Target, archaeal 30S ribosomal protein S8: MDILSDALNIIRVHKNAGKSECRVHSNKITGEVLKIMQREGYIGQFEQVTEGPSVYFVVKDIGPINDCGTIKPRAPLKAVDVSKAEEQYLPSKDFGVLIITTPKGIVTNKEIKDLKSGGRLVAFIY

Starting minibinder: SSYHEEVFAMFFPDLPREDVEALARRADRLAREDPAELIRVWNEIDAAYDAGDYERLREIGAQ

The two are predicted to dock like this:
């Protein structure tokens, strides 16, 4: 089971059902993705909650998300290929975000242009 | 678990846990001590995995 994939699916399903809140399993990658989603206006606040052996994020105020999900296979992404990935996964190059893992952390398609490293394409939100 | 451990576990599902952990420990150390080298080593890890060179991955993690 892929925690990030499940988390994005839960958020998408809750948004489509008109719900404003959901719970997703916690890990560091999912937490970093939620920070980006909050920063970009897709969700409101989220907080980590422990319930017995399980740790969750409680996501509040699910915002204007049309679709989100993980991208598989998780292929390497060079800076020169970012525009092609935007065309493939986003409705237009200025609408939505791509989530990319790098050695320095999780970044978006706009942030990767300023990095000297490569990364792997992981998810989309729009 | 660390950011790098989670990333490598996600990217390298066929790799034994101890090998994932060794790679993550080296990446975590480099992130603290030599971020430029981290970029080089990360690219080397990616290339080795894509080539199926699991012996090379163990060598990288042992350093």
């Amino acid at each position: 089971m892929d925690i990030l994939s499940d988390a994005l699916n839960i958020i998408r399903v809750h948004k489509n059902a008109g719900k404003s809140e959901c719970r997703v399993h916690s890990n560091k990658i999912t937490g970093e993705v939620l920070k980006i989603m909050q920063r970009e206006g897709y969700i409101g606040q989220f907080e980590q909650v422990t319930e017995g052996p399980s740790v969750y994020f409680v996501v509040k105020d699910i915002g204007p998300i049309n679709d989100c999900g993980t991208i598989k296979p998780r292929a390497p992404l060079k800076a020169v290929d970012v525009s092609k990935a935007e065309e493939q996964y986003l409705p237009s190059k200025d609408f939505g975000v791509l989530i990319i893992t790098t050695p320095k952390g999780i970044v978006t398609n706009k942030e990767i242009k300023d990095l000297k490293s490569g990364g792997r394409l992981v998810a989309f939100i729009y | 678990s660390s950011y790098h451990e989670e990333v490598f576990a996600m990217f390298f599902p066929d790799l034994p846990r101890e090998d994932v952990e060794a790679l993550a420990r080296r990446a975590d150390r480099l992130a603290r001590e030599d971020p430029a080298e981290l970029i080089r080593v990360w690219n080397e890890i990616d290339a080795a995995y894509d080539a199926g060179d699991y012996e090379r991955l163990r060598e990288i993690g042992a350093q």

The site comprised target residues in helices (L4, K28, I29, E32), strands (T101, T102, G105, I106, R120, L121, V122) and loops (D2, R74, P76, P103, K104, S117, G119). The binder approached it with helix 1, which ran from target K28 and P103 toward R74, and helix 3, which faced P103, S117 and R120. All structures and binding effects described here were predicted computationally, not measured. Mutations refer to the binder, and each variant was built on and compared with the incumbent, the best design up to that point.

## Variant 1: F11H

F11H, in helix 1, was computed to be favorable and became the incumbent. Phenylalanine had rested against target R74, T101, R120 and V122. Histidine kept both arginine contacts, lost V122 and formed a hydrogen bond with T101. A smaller side chain, a more polar one, or both may have suited this partly polar patch.

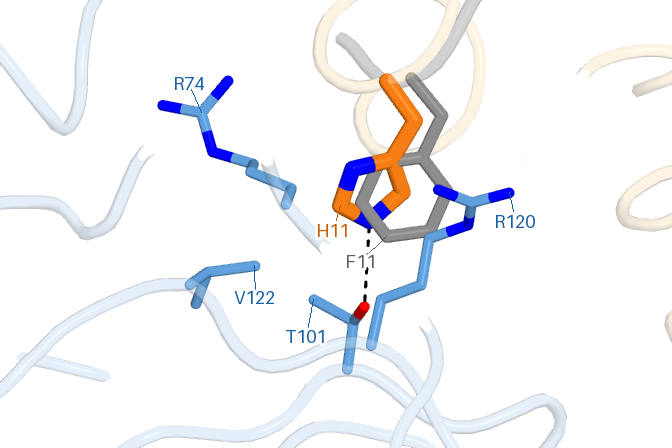
F11H with target R74, T101, R120 and V122; close-ups show the old side chain in gray, the new one in orange and target residues in blue. Throughout, dashed lines are the polar contacts of just the one model drawn; a bond that most other predictions lack is treated as absent in the text.

## Variant 2: I39V

I39V, in helix 3, was computed to be neutral and was not kept. Valine preserved isoleucine's contact with target S117 and added P103, suggesting that either branched side chain could serve here.

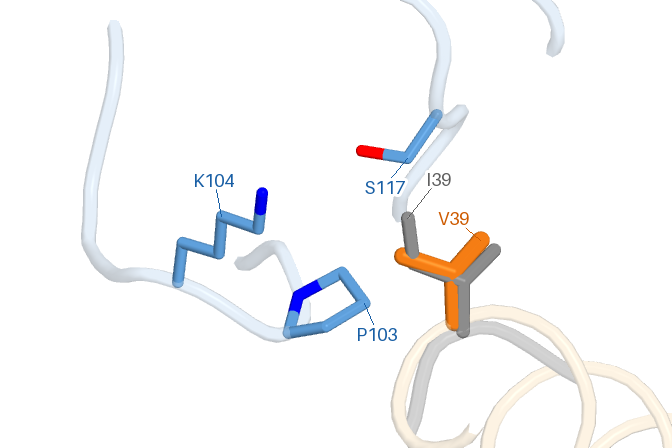
I39V with target P103, K104 and S117.

## Variant 3: D46M

The helix 3 mutation D46M was computed to be favorable and was carried forward. Aspartate's salt bridge to target R120 gave way to methionine packing against the same residue. Binder W42 gained contacts with target T101 and G119, and binder N43 hydrogen-bonded to the S117 backbone. Methionine plausibly covered the nonpolar part of the arginine while binder D50 still paired with its charge.

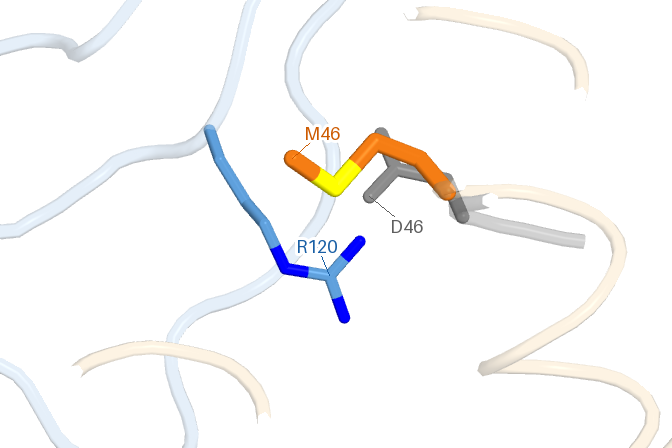
D46M with target R120.

## Variant 4: A9R

For A9R, the computed effect was negligible, and the incumbent stood. Neither side chain at this helix 1 position engaged the target consistently. Elsewhere, the backbone of binder M10 gained a hydrogen bond to target R74, while the N43 bond to S117 disappeared.

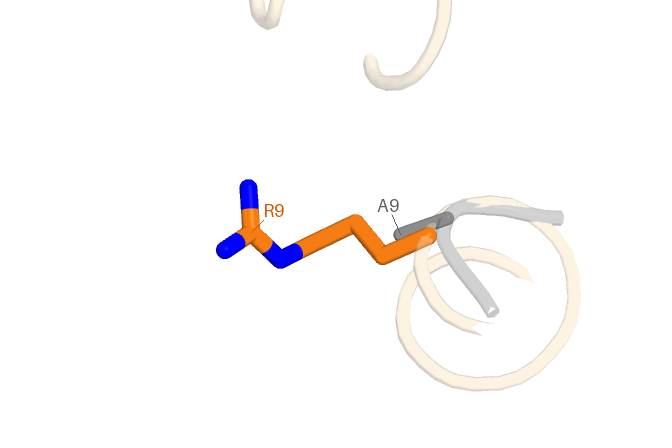
A9R, with no target residue near enough to draw.

## Variant 5: E5D

E5D was also computed to be neutral and was dropped. Shortening this helix 1 side chain preserved its charge, and neither form made a lasting target contact. The same two hydrogen bonds changed as with A9R.

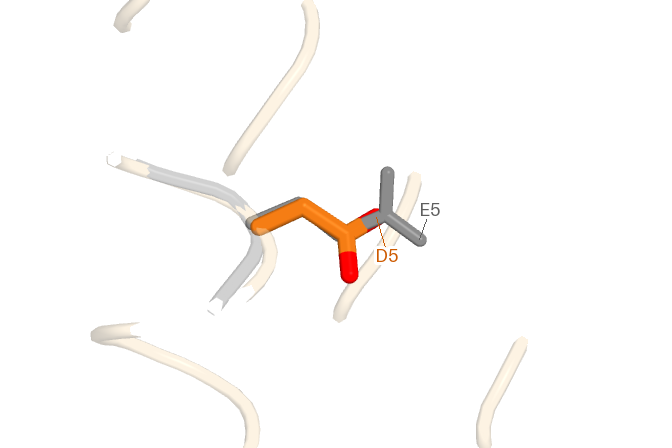
E5D, with no target residue in range.

## Variant 6: V20I

V20I made no appreciable computed difference and was not adopted at this step. This helix 2 position lay away from the target with either residue, although the bond from the binder M10 backbone to target R74 appeared again.

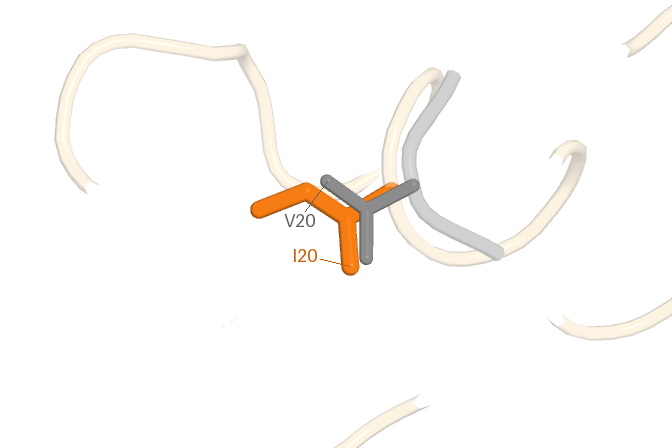
V20I, with no target residue close enough to show.

## Variant 7: H11L

H11L was computed to be neutral, so histidine stayed. Leucine retained the contacts with target R74 and R120 but could not hydrogen-bond to T101, and binder W42 also lost touch with T101. The histidine bond therefore seemed dispensable. Being smaller than phenylalanine, as both residues are, may have mattered more.

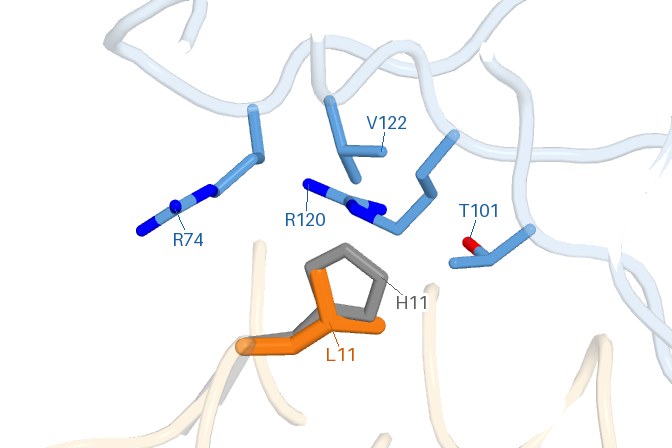
H11L with target R74, T101, R120 and V122.

## Variant 8: Y3G

Y3G, at the start of helix 1, was computed to be strongly unfavorable and was rejected. Tyrosine had lain against target I29, G105 and I106 and hydrogen-bonded to the backbone of T102 and G105. Glycine kept none of this, and the bonds from binder S1 to target K28 and from N43 to S117 also vanished. Tyrosine probably anchored this end of the helix through both ring and hydroxyl.

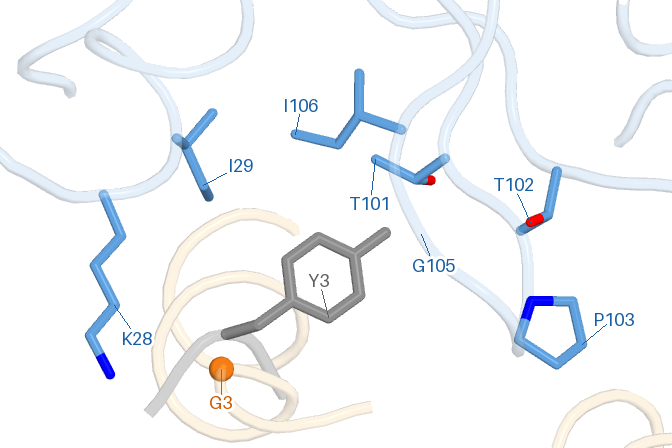
Y3G with target K28, I29, T101, T102, P103, G105 and I106.

## Variant 9: D50K

The charge reversal D50K, in helix 3, was computed to be unfavorable and was discarded. Aspartate had formed a salt bridge with target R120, whereas lysine found no stable partner. Binder W42 lost target T101 and G119, and N43 lost its bond to S117. Replacing the remaining acidic partner of R120 with a like charge probably loosened this helix.

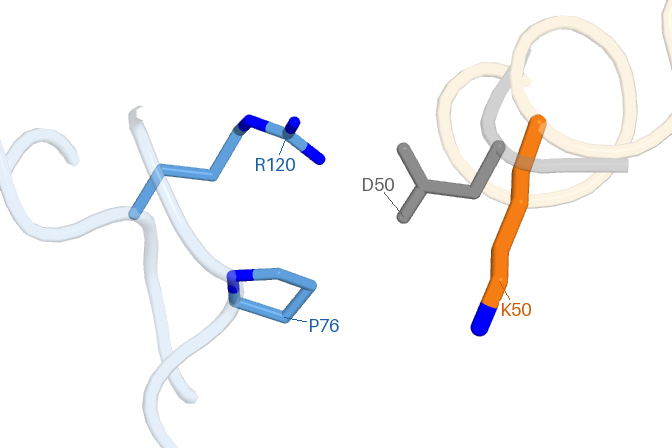
D50K with target P76 and R120.

## Variant 10: Y3D

With Y3D, the computed effect was strongly unfavorable, and tyrosine was retained. Aspartate formed a salt bridge with target K28 but lost all of tyrosine's packing and backbone hydrogen bonds. The binder S1 and N43 bonds were lost too. An ion pair apparently could not replace a ring long enough to reach the target backbone.

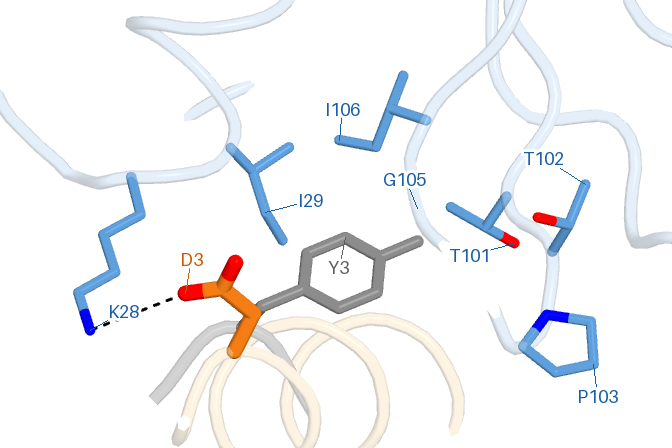
Y3D with target K28, I29, T101, T102, P103, G105 and I106.

## Variant 11: H4F/E6Y/M10F/V20I

H4F/E6Y/M10F/V20I was computed to be favorable, and all four mutations entered the incumbent. In helix 1, F4 packed against target P103, replacing histidine's hydrogen bond to that residue's backbone. Y6 gave up glutamate's contact with target N27 and its hydrogen bonds to N27, K28 and I29, instead lying against K28, I29 and E32. F10 kept methionine's contacts with target I29, R74 and V122 and added L4. I20 remained away from the interface. Binder V7 lost target I29, and N43 lost its bond to S117.

The three new rings may have covered nonpolar surface well enough to outweigh the lost hydrogen bonds. This variant could not apportion the gain, although V20I alone had been neutral.

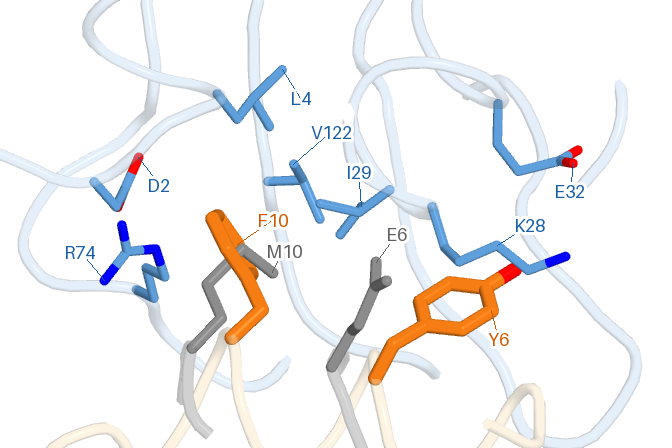
M10F and E6Y with target D2, L4, K28, I29, E32, R74 and V122.

## Variant 12: S1Q/F4W/M46Y/Y49E

S1Q/F4W/M46Y/Y49E was computed to be highly unfavorable and was not kept. Terminal Q1 only grazed target K28, as serine had, and W4 still met P103. In helix 3, Y46 still met target R120, E49 lost tyrosine's marginal contact with it, and W42 lost T101. These modest contact changes did not explain so large a penalty, and no single mutation could be blamed.

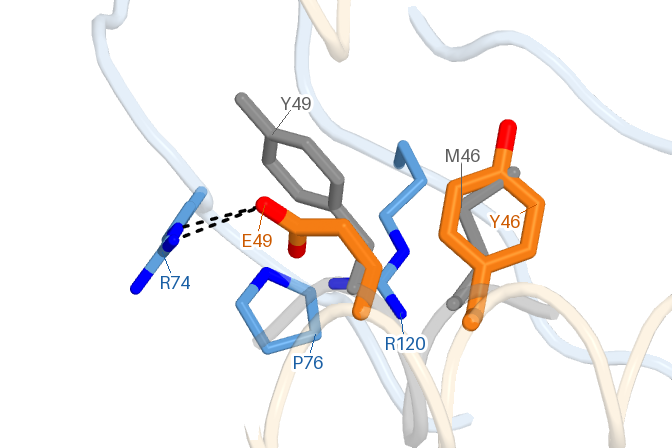
M46Y and Y49E with target R74, P76 and R120.

## Variant 13: Y3F/L38T/W42V/M46Q

Y3F/L38T/W42V/M46Q was computed to be strongly unfavorable and was rejected. The variant could not be placed reliably on the target, so its contacts were unknown. Y3F removed the hydroxyl that had bonded to target T102 and G105. In helix 3, L38T and W42V shrank the side chains covering target P103, and M46Q made a packing partner of R120 more polar. Any of these could have contributed.

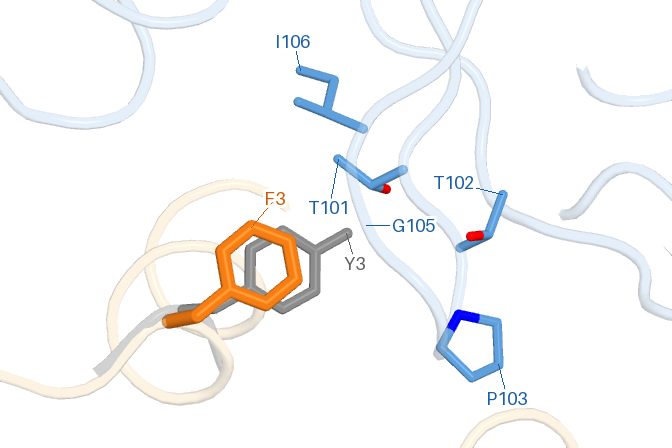
Y3F, with the variant overlaid on the earlier design's pose, and target T101, T102, P103, G105 and I106.

## Variant 14: F10M

The reversion F10M was computed to be strongly unfavorable, so phenylalanine stayed. Methionine still touched target I29, R74 and V122 but no longer reached L4. Neither its new backbone hydrogen bond to R74 nor a restored contact between binder Y3 and target I29 compensated. This single change showed that F10 mattered to the incumbent, probably because its ring filled the hydrophobic patch more completely.

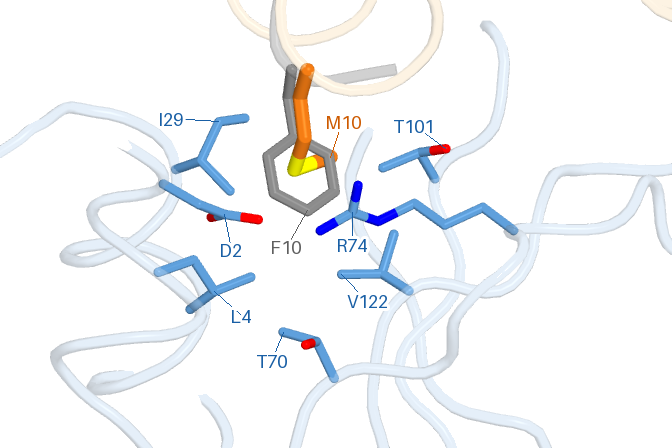
F10M with target D2, L4, I29, T70, R74, T101 and V122.

## Variant 15: F4R/V7I/L38V/D50E

For F4R/V7I/L38V/D50E, the computed result was highly unfavorable, and the incumbent remained. No trustworthy binding arrangement emerged. In the incumbent, F4 and L38 had touched target P103, V7 had touched T101, and D50 had contacted P76 and paired with R120. Placing a charge beside P103 was one possible cause, but the three conservative mutations could also have disturbed the fit.

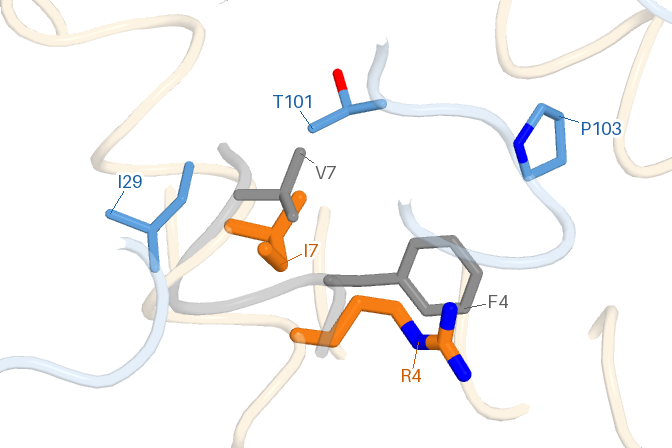
V7I and F4R, with the variant overlaid on the earlier design's pose, and target I29, T101 and P103.

## Variant 16: F4G

F4G was computed to be strongly unfavorable and was discarded. Glycine lost phenylalanine's contact with target P103, and binder W42 lost T101, while the F10 backbone gained a hydrogen bond to R74. The penalty probably reflected the exposed proline, and perhaps glycine's tendency to destabilize helices. It did not establish how much phenylalanine had improved on the original histidine.

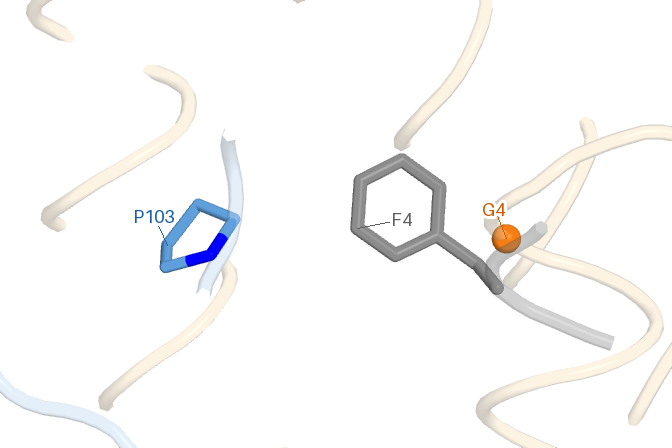
F4G with target P103.

## Final design and target preferences

The best design was variant 11, carrying H4F/E6Y/M10F/F11H/V20I/D46M. It was computed to be far more favorable than the start, with a confidently predicted interface.

Final sequence: SSYFEYVFAFHFPDLPREDIEALARRADRLAREDPAELIRVWNEIMAAYDAGDYERLREIGAQ

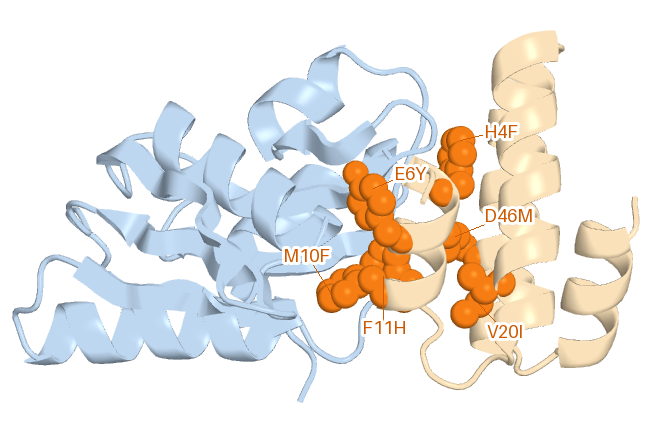
The final complex, with the target in pale blue, the binder in pale orange and side chains that differ from the start as orange spheres.

On binder helix 1, the predictions favored tyrosine at position 3 to hydrogen-bond to the backbone of target T102 and G105, and phenylalanine at 4 to cover P103. They favored phenylalanine at 10 against target L4, I29, R74 and V122, and a medium-sized residue at 11, histidine or leucine, beside R120. Binder Y6 lay along target K28, I29 and E32, but its contribution was never isolated.

On helix 3, they favored meeting target R120 with nonpolar methionine at 46 and acidic aspartate at 50. Binder L38 and W42 covered target P103, and V7 in helix 1 touched T101, though none was tested alone. Position 39 accepted isoleucine or valine, and single changes at the noncontacting positions 5, 9 and 20 mattered little.

The predictions argued against glycine or aspartate at 3, glycine at 4, a return to methionine at 10 and a positive charge at 50. Overall, they favored close packing by aromatic and nonpolar side chains, together with the hydrogen bonds of Y3 and the salt bridge of D50.